Q: The target is a DUF5318 domain-containing protein from Corynebacterium, possibly just one domain of it: MAYKHVVSHAWERAQHLRQLRAGQLQREEVCDADFLLRAAAEHHGVAMQQDCPICGGPLTLTRWIYGDNLGRRSGSARSEQEIADLVAEGLEFTVHNVEVCRECRWNHLIRAATACAAC

The starting minibinder is: SDLDLANASDAEIRAELERYRDESREAYRRYREGGLSEEDVAESKRAFDNFQEFIGDVLMSPNPSARAIVEEVRAQ

Predicted complex (target, then binder):
């Protein structure tokens, strides 16, 4: 399995953090992870090496799949293995990497890419 | 879910989404408060997967309010 068409959202993430420090955003505007996102972090997520930029707590990476060929699976949280299994079925689709802090509810899209067969 | 999404009212869809959400929240609470047992983890994951799969079903339905209803239920 491989990822192509990788788009980093690191600049947007840094911009939101700058706006928070400057008082241009309120914490409630970015610490709004809902139950679905927090539970996805628990059951389908992986620990990140970086800590939450807001509260210093553990930060978890979640992966969300999107595609017209996915039917009802589109918009769902999946593990890396589940994504690999779907690619092995011959599917190609978008994956969003979203970081989540379950303690303060910080969340941010950090990367989008297309999951595809290797080569 | 037995709900006929092609013919269900907005209220029926909302209620069914809320039922799945509430079941998932309760299973997650038991897992977190119950010492992280293997059985509680499995139940919490099953309830969560049921909820996100039903969200997918609602979004595939012909209801023009489907996305708005899902967003509202998730926000609660």
């Amino acid at each position: 399995m491989a990822y192509k068409h990788v788009v980093s959202h690191a600049w947007e993430r840094a911009q939101h953090l700058r706006q928070l420090r400057a008082g241009q955003l309120q914490r409630e505007e970015v610490c709004d992870a809902d139950f679905l996102l927090r539970a996805a972090a628990e059951h389908h997520g992986v620990a990140m090496q970086q800590d939450c930029p807001i509260c210093g707590g553990p930060l978890t990476l979640t992966r969300w799949i999107y595609g017209d060929n996915l039917g009802r699976r589109s918009g769902s949280a999946r593990s890396e293995q589940e994504i690999a299994d779907l690619v092995a079925e011959g599917l190609e689709f978008t994956v969003h990497n979203v970081e989540v802090c379950r303690e303060c509810r910080w969340n941010h899209l950090i990367r989008a890419a297309t999951a595809c067969a290797a080569c | 879910s037995d709900l006929d999404l092609a013919n269900a009212s907005d209220a029926e869809i909302r209620a069914e989404l809320e039922r799945y959400r509430d079941e998932s929240r309760e299973a997650y609470r038991r897992y977190r408060e119950g010492g992280l047992s293997e059985e509680d983890v499995a139940e919490s994951k099953r309830a969560f997967d049921n909820f996100q799969e039903f969200i997918g079903d609602v979004l595939m339905s012909p209801n023009p309010s489907a996305r708005a209803i899902v967003e509202e239920v998730r926000a609660q």

A: All structures and binding effects here are computed estimates that experiments would have to confirm.

Q: What's the predicted effect of F48Q+Q52H on binding?

A: Strongly negative. In the binder's second helix, Phe48 packs against the target's Leu36, Ala39, Ala40, His43 and His44, while Gln52 touches target Ser76 and hydrogen-bonds to the backbone of Ala77. The mutant docks differently, with Gln48 on target Phe35 and His52 grazing Glu42. Either edit could be responsible.

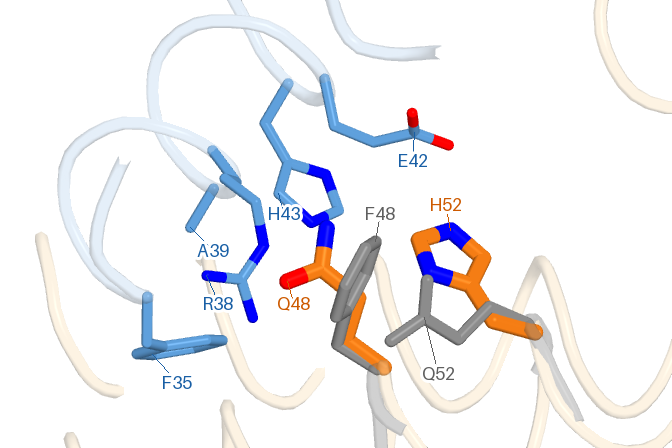
F48Q+Q52H near target Phe35, Glu42 and His43, with the old binder laid onto the new pose, old side chains gray, new ones orange and target residues blue. Throughout, dashed lines are the polar contacts of just the one model drawn; a bond that most other predictions lack is treated as absent in the text.

Q: Should I expect G56W+R74L to leave binding intact, or change it?

A: Expect a large change for the worse, with no reliable docking. Binder Gly56 lies beside target Arg72, where tryptophan may not fit. Leucine also cannot replace the salt bridge from Arg74, in the binder's third helix, to target Asp34.

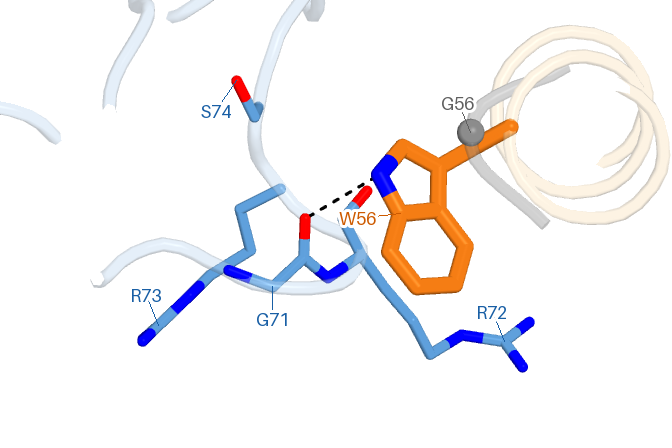
G56W with target Gly71, Arg72, Arg73 and Ser74.

Q: Does Q52K undermine what the current lead does well?

A: Yes, severely: the prediction finds no convincing binding mode. Lysine may be a poor substitute for the amide that bonds to target Ala77, and it brings positive charge toward an arginine-rich loop.

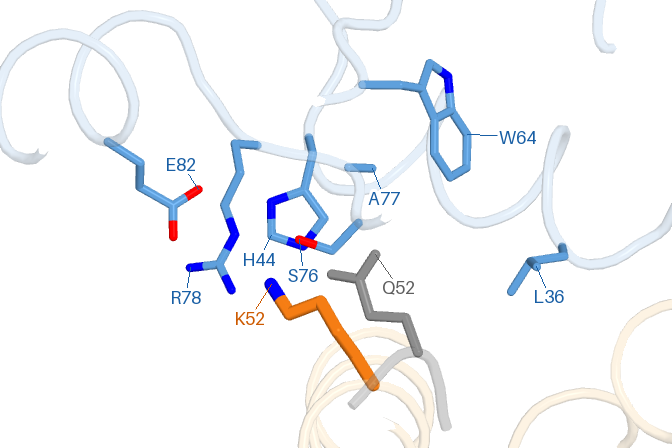
Q52K with target Ser76, Ala77 and Arg78.

Q: Does the S24L+F51L mutant hold the target more tightly?

A: Seemingly not; its predicted grip loosens. Leu24, in the binder's first helix, touches target Phe35 as serine does. Leu51, however, keeps target Leu36 and loses Phe35, while binder Phe48 and Ile55 slip off target His43 and Leu36, respectively. Thinner hydrophobic packing is a plausible cause.

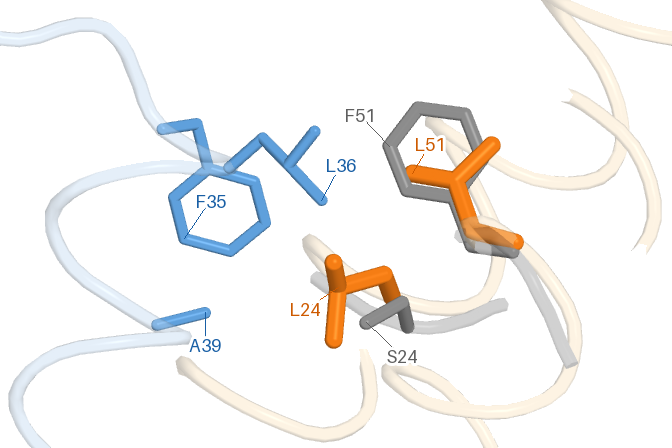
S24L+F51L with target Phe35, Leu36 and Ala39.

Q: E53N: keep or toss?

A: Either, as predicted binding hardly moves; the current lead stays. Binder Glu53 only brushes target Arg72, and asparagine brushes Arg72 and Arg78, so the negative charge seems to contribute little.

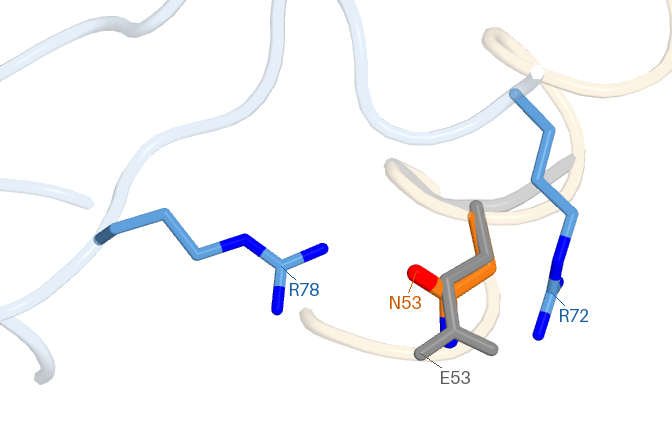
E53N with target Arg72 and Arg78.

Q: What does G56R do to predicted binding?

A: It damages it badly, leaving no dependable docked structure. A long, positive side chain replaces the binder's glycine next to target Arg72, so both crowding and repulsion are possible.

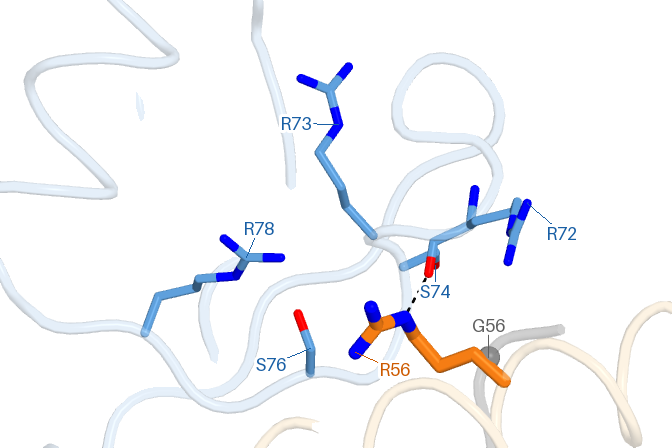
G56R with target Arg72, Arg73 and Arg78.

Q: Should I expect G56A to preserve binding or alter it?

A: Expect it to become much worse. The binder's new methyl group packs against target Arg72, which glycine scarcely touches. That contact doesn't explain the loss, but all three replacements fare badly, suggesting that the target loop needs this space open.

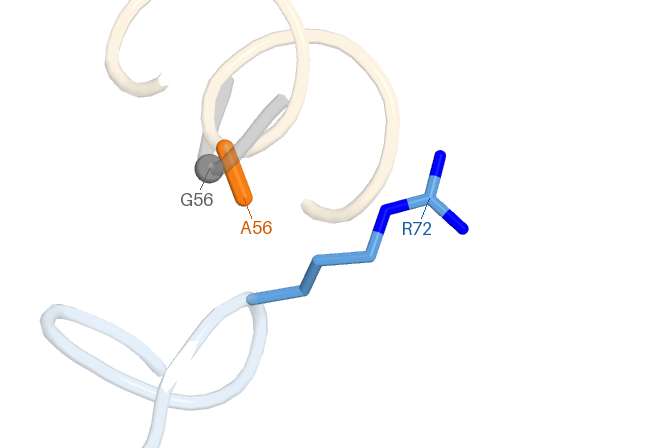
G56A with target Arg72.

Q: Does Y31E+K45D undercut the current lead?

A: Yes, heavily, in the prediction. Binder Tyr31 packs against and hydrogen-bonds to target Glu42, whereas glutamate puts two negative charges together. Binder Asp45 trades lysine's packing on target His43 for a hydrogen bond, and binder Phe51 loses target Phe35. Repulsion is a likely contributor, though the edits aren't separated.

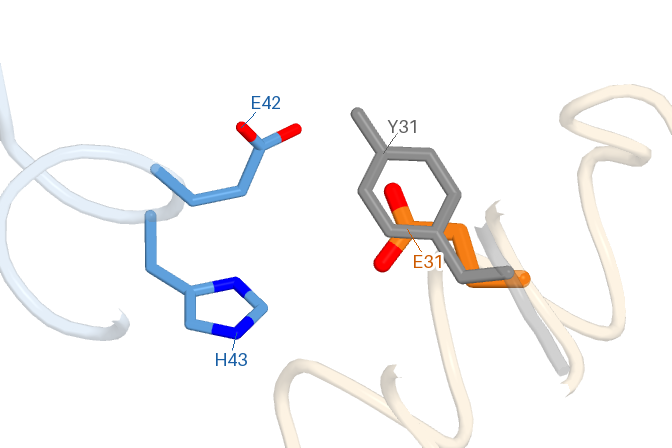
Y31E with target Glu42 and His43.

Q: Does the F48I+F51L mutant grip more firmly?

A: No, its modelled hold weakens. Binder Ile48 reaches only target Phe35 and Ala39, and Leu51 just skims target Leu36. Binder Gln52 takes over from Ile55 against Leu36. The two smaller, branched side chains apparently cover the target helix less well than the rings.

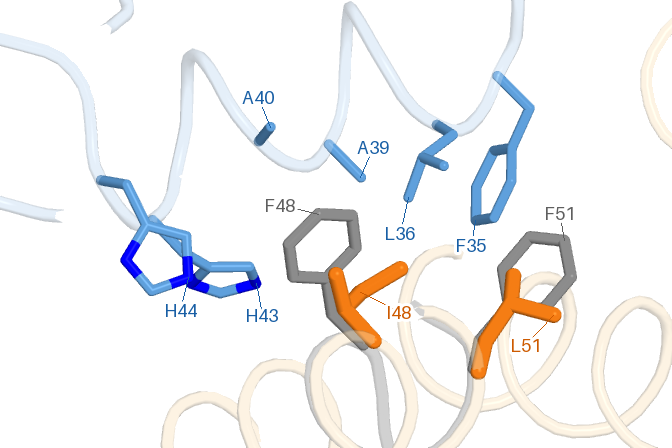
F48I+F51L with target Phe35, Leu36, Ala39 and His43.

Q: F48M: keep or toss?

A: Either; computed binding is similar, and the current lead retains Phe48. Long, flexible methionine reaches the same target residues, from Leu36 to His44, although neighboring contacts rearrange. Coverage seems to matter more here than aromaticity.

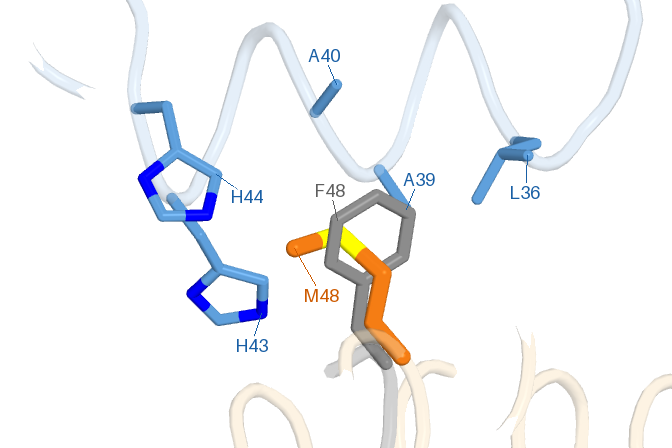
F48M with target Leu36, Ala39, Ala40, His43 and His44.

Q: What's the predicted effect of V41S+F51M?

A: Neutral, so neither edit is adopted. Binder position 41 only grazes target His43 as either valine or serine. Binder Met51 preserves the packing on both target Phe35 and Leu36, which leucine does not.

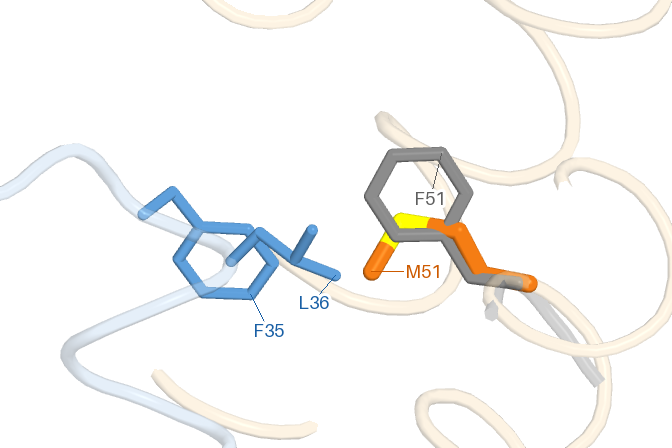
F51M with target Phe35 and Leu36.

Q: Should I expect R25Q to leave binding as it is?

A: Expect a change for the better, and this mutant becomes the current lead. In the binder's first helix, arginine and glutamine both pack on target Phe35, so the contacts don't explain the gain. Shedding positive charge may help against an arginine-rich target.

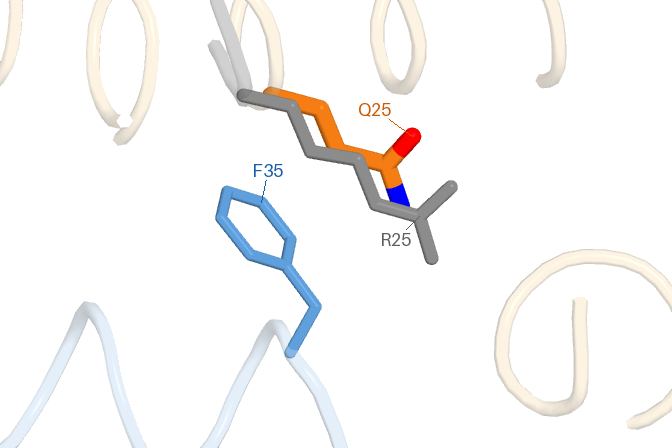
R25Q with target Phe35.

Q: Does K45S undermine the current lead?

A: No, it keeps pace in the prediction, but isn't carried forward. Serine touches target His43 just as the binder's lysine does, so neither length nor charge appears essential there.

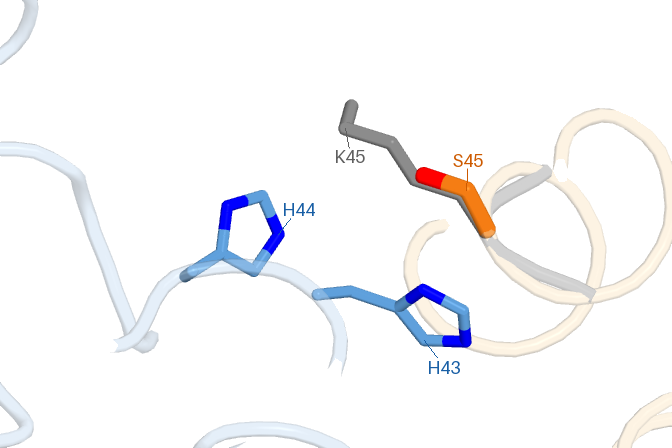
K45S with target His43 and His44.

Q: Does the R32K+E53L mutant hold on more tightly?

A: The prediction says yes, and both edits join the current lead. Binder Lys32 keeps the salt bridge that arginine now makes to target Glu42, and remains near the like-charged target Arg102. Binder Leu53 packs on target Arg72 and Arg73, probably along their hydrocarbon stems, where glutamate makes little contact. That could explain the gain, but neither edit is tested alone.

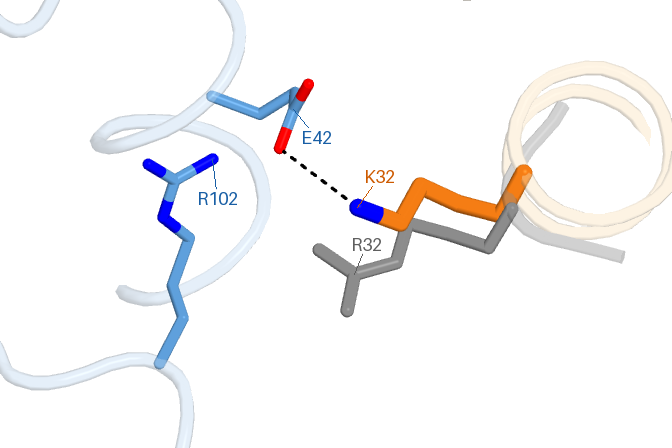
R32K with target Glu42 and Arg102.

Q: Y28K+M60I: keep or toss?

A: Toss; predicted binding falls sharply. Binder Tyr28 lies across target Phe35, Ala39 and Glu42, and lysine exchanges that broad contact for a salt bridge to Glu42. Binder Ile60 packs on target Gly71 and Arg72, as methionine does. The lost ring is the likelier cause, though isoleucine may contribute.

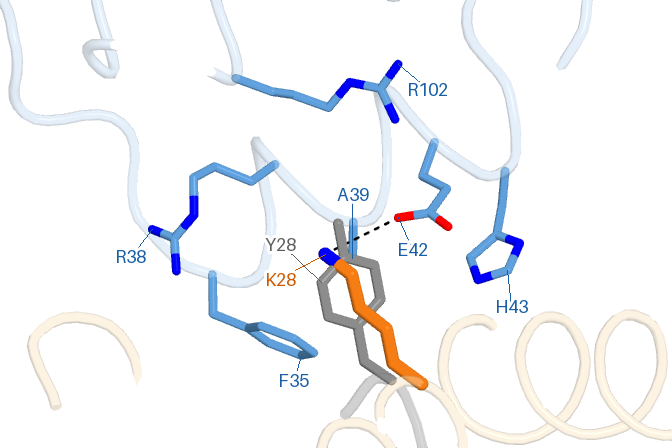
Y28K with target Phe35, Ala39 and Glu42.

Q: What's the computed effect of R74Q?

A: Negative. Binder Arg74 forms a salt bridge with target Asp34 and packs on Leu36. Shorter, uncharged glutamine hardly reaches either, suggesting that charge, length or both are useful here.

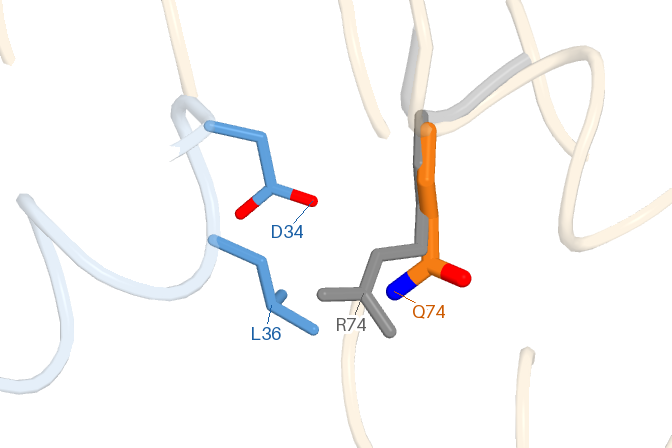
R74Q with target Asp34 and Leu36.

Q: Should I expect F48L+L53E to maintain binding or change it?

A: Expect a change for the worse. Binder Leu48 keeps target Ala39 and His43 but loses Leu36, Ala40 and His44. Restoring binder Glu53 gives up the packing on target Arg72 and Arg73. Both patches thin out, so the cost may be shared.

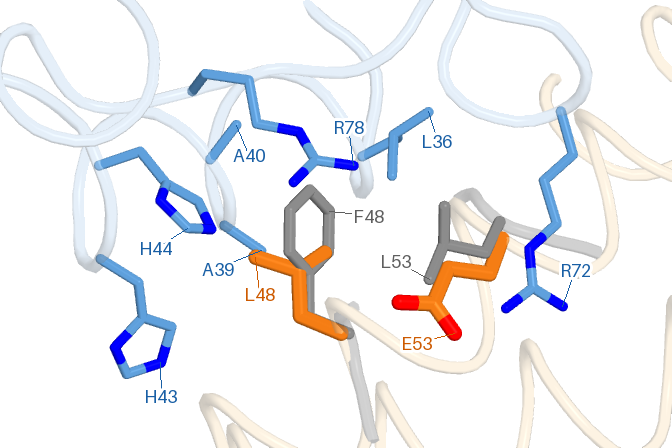
F48L+L53E with target Leu36, Ala39, His43 and Arg72.

Q: Does D57E weaken what the current lead does well?

A: No, it is predicted to stay level, and the current lead keeps Asp57. Either acid on the binder packs against target Arg72 and forms a salt bridge with it, so the extra length seems tolerated.

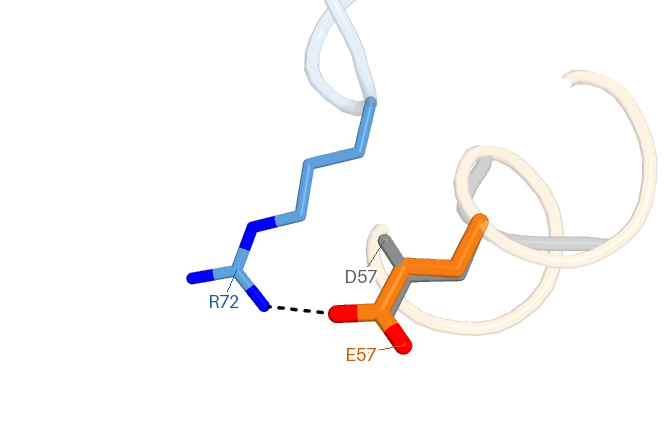
D57E with target Arg72.

Q: Does the D57Q mutant cling more tightly?

A: Seemingly not; its predicted grip stays similar, and the edit isn't adopted. The binder's glutamine loses the salt bridge and only brushes target Arg72. This ion pair appears dispensable, perhaps because water competes for both charges.

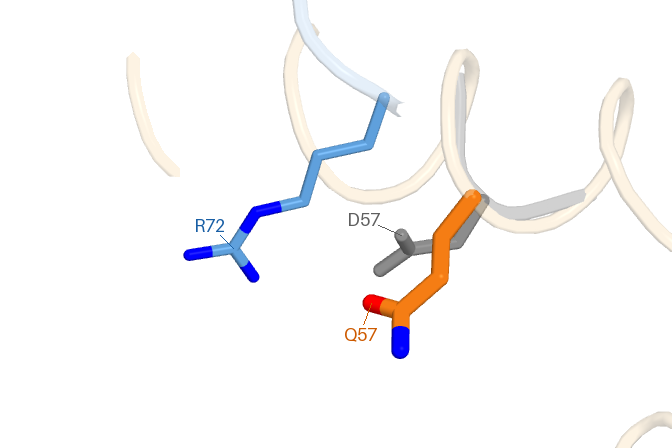
D57Q with target Arg72.

Q: Which design comes out best overall?

A: The one carrying R25Q+R32K+E53L, predicted to bind far better than the starting design, with a confidently modelled interface: SDLDLANASDAEIRAELERYRDESQEAYRRYKEGGLSEEDVAESKRAFDNFQLFIGDVLMSPNPSARAIVEEVRAQ

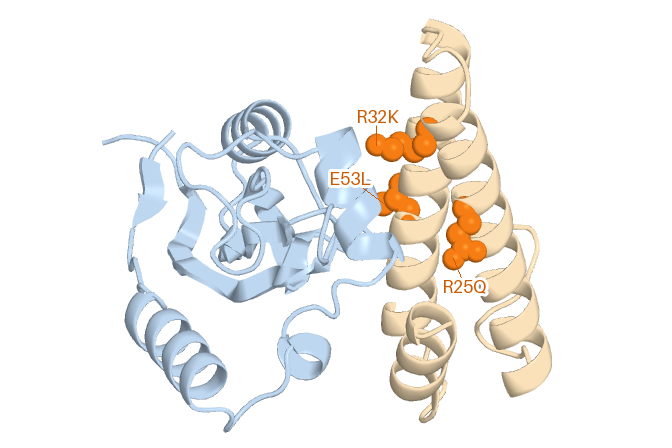
The final complex, with the target pale blue, the binder pale orange and the side chains changed by R25Q+R32K+E53L as orange spheres.

Q: What does this target want from a binder?

A: The predictions favor broad hydrophobic coverage of the target helix running from Phe35 to His44. That means phenylalanine or methionine at binder positions 48 and 51, supported by Tyr28 and Tyr31. Mutants with leucine at 48 or 51, or isoleucine or glutamine at 48, fare worse, as do those with Lys28 or Glu31, though always alongside another edit.

Along the target's arginine-rich loop, they favor glycine at binder position 56, Gln52 to bond with the backbone of target Ala77, and Leu53, whose gain comes paired with Lys32. Elsewhere they prefer binder Gln25 against target Phe35 and binder Arg74 against target Asp34. Binder positions 41, 45 and 57 tolerate the substitutions tried. The clearest things to avoid are lysine at binder position 52 and a side chain at 56, even one as small as alanine's.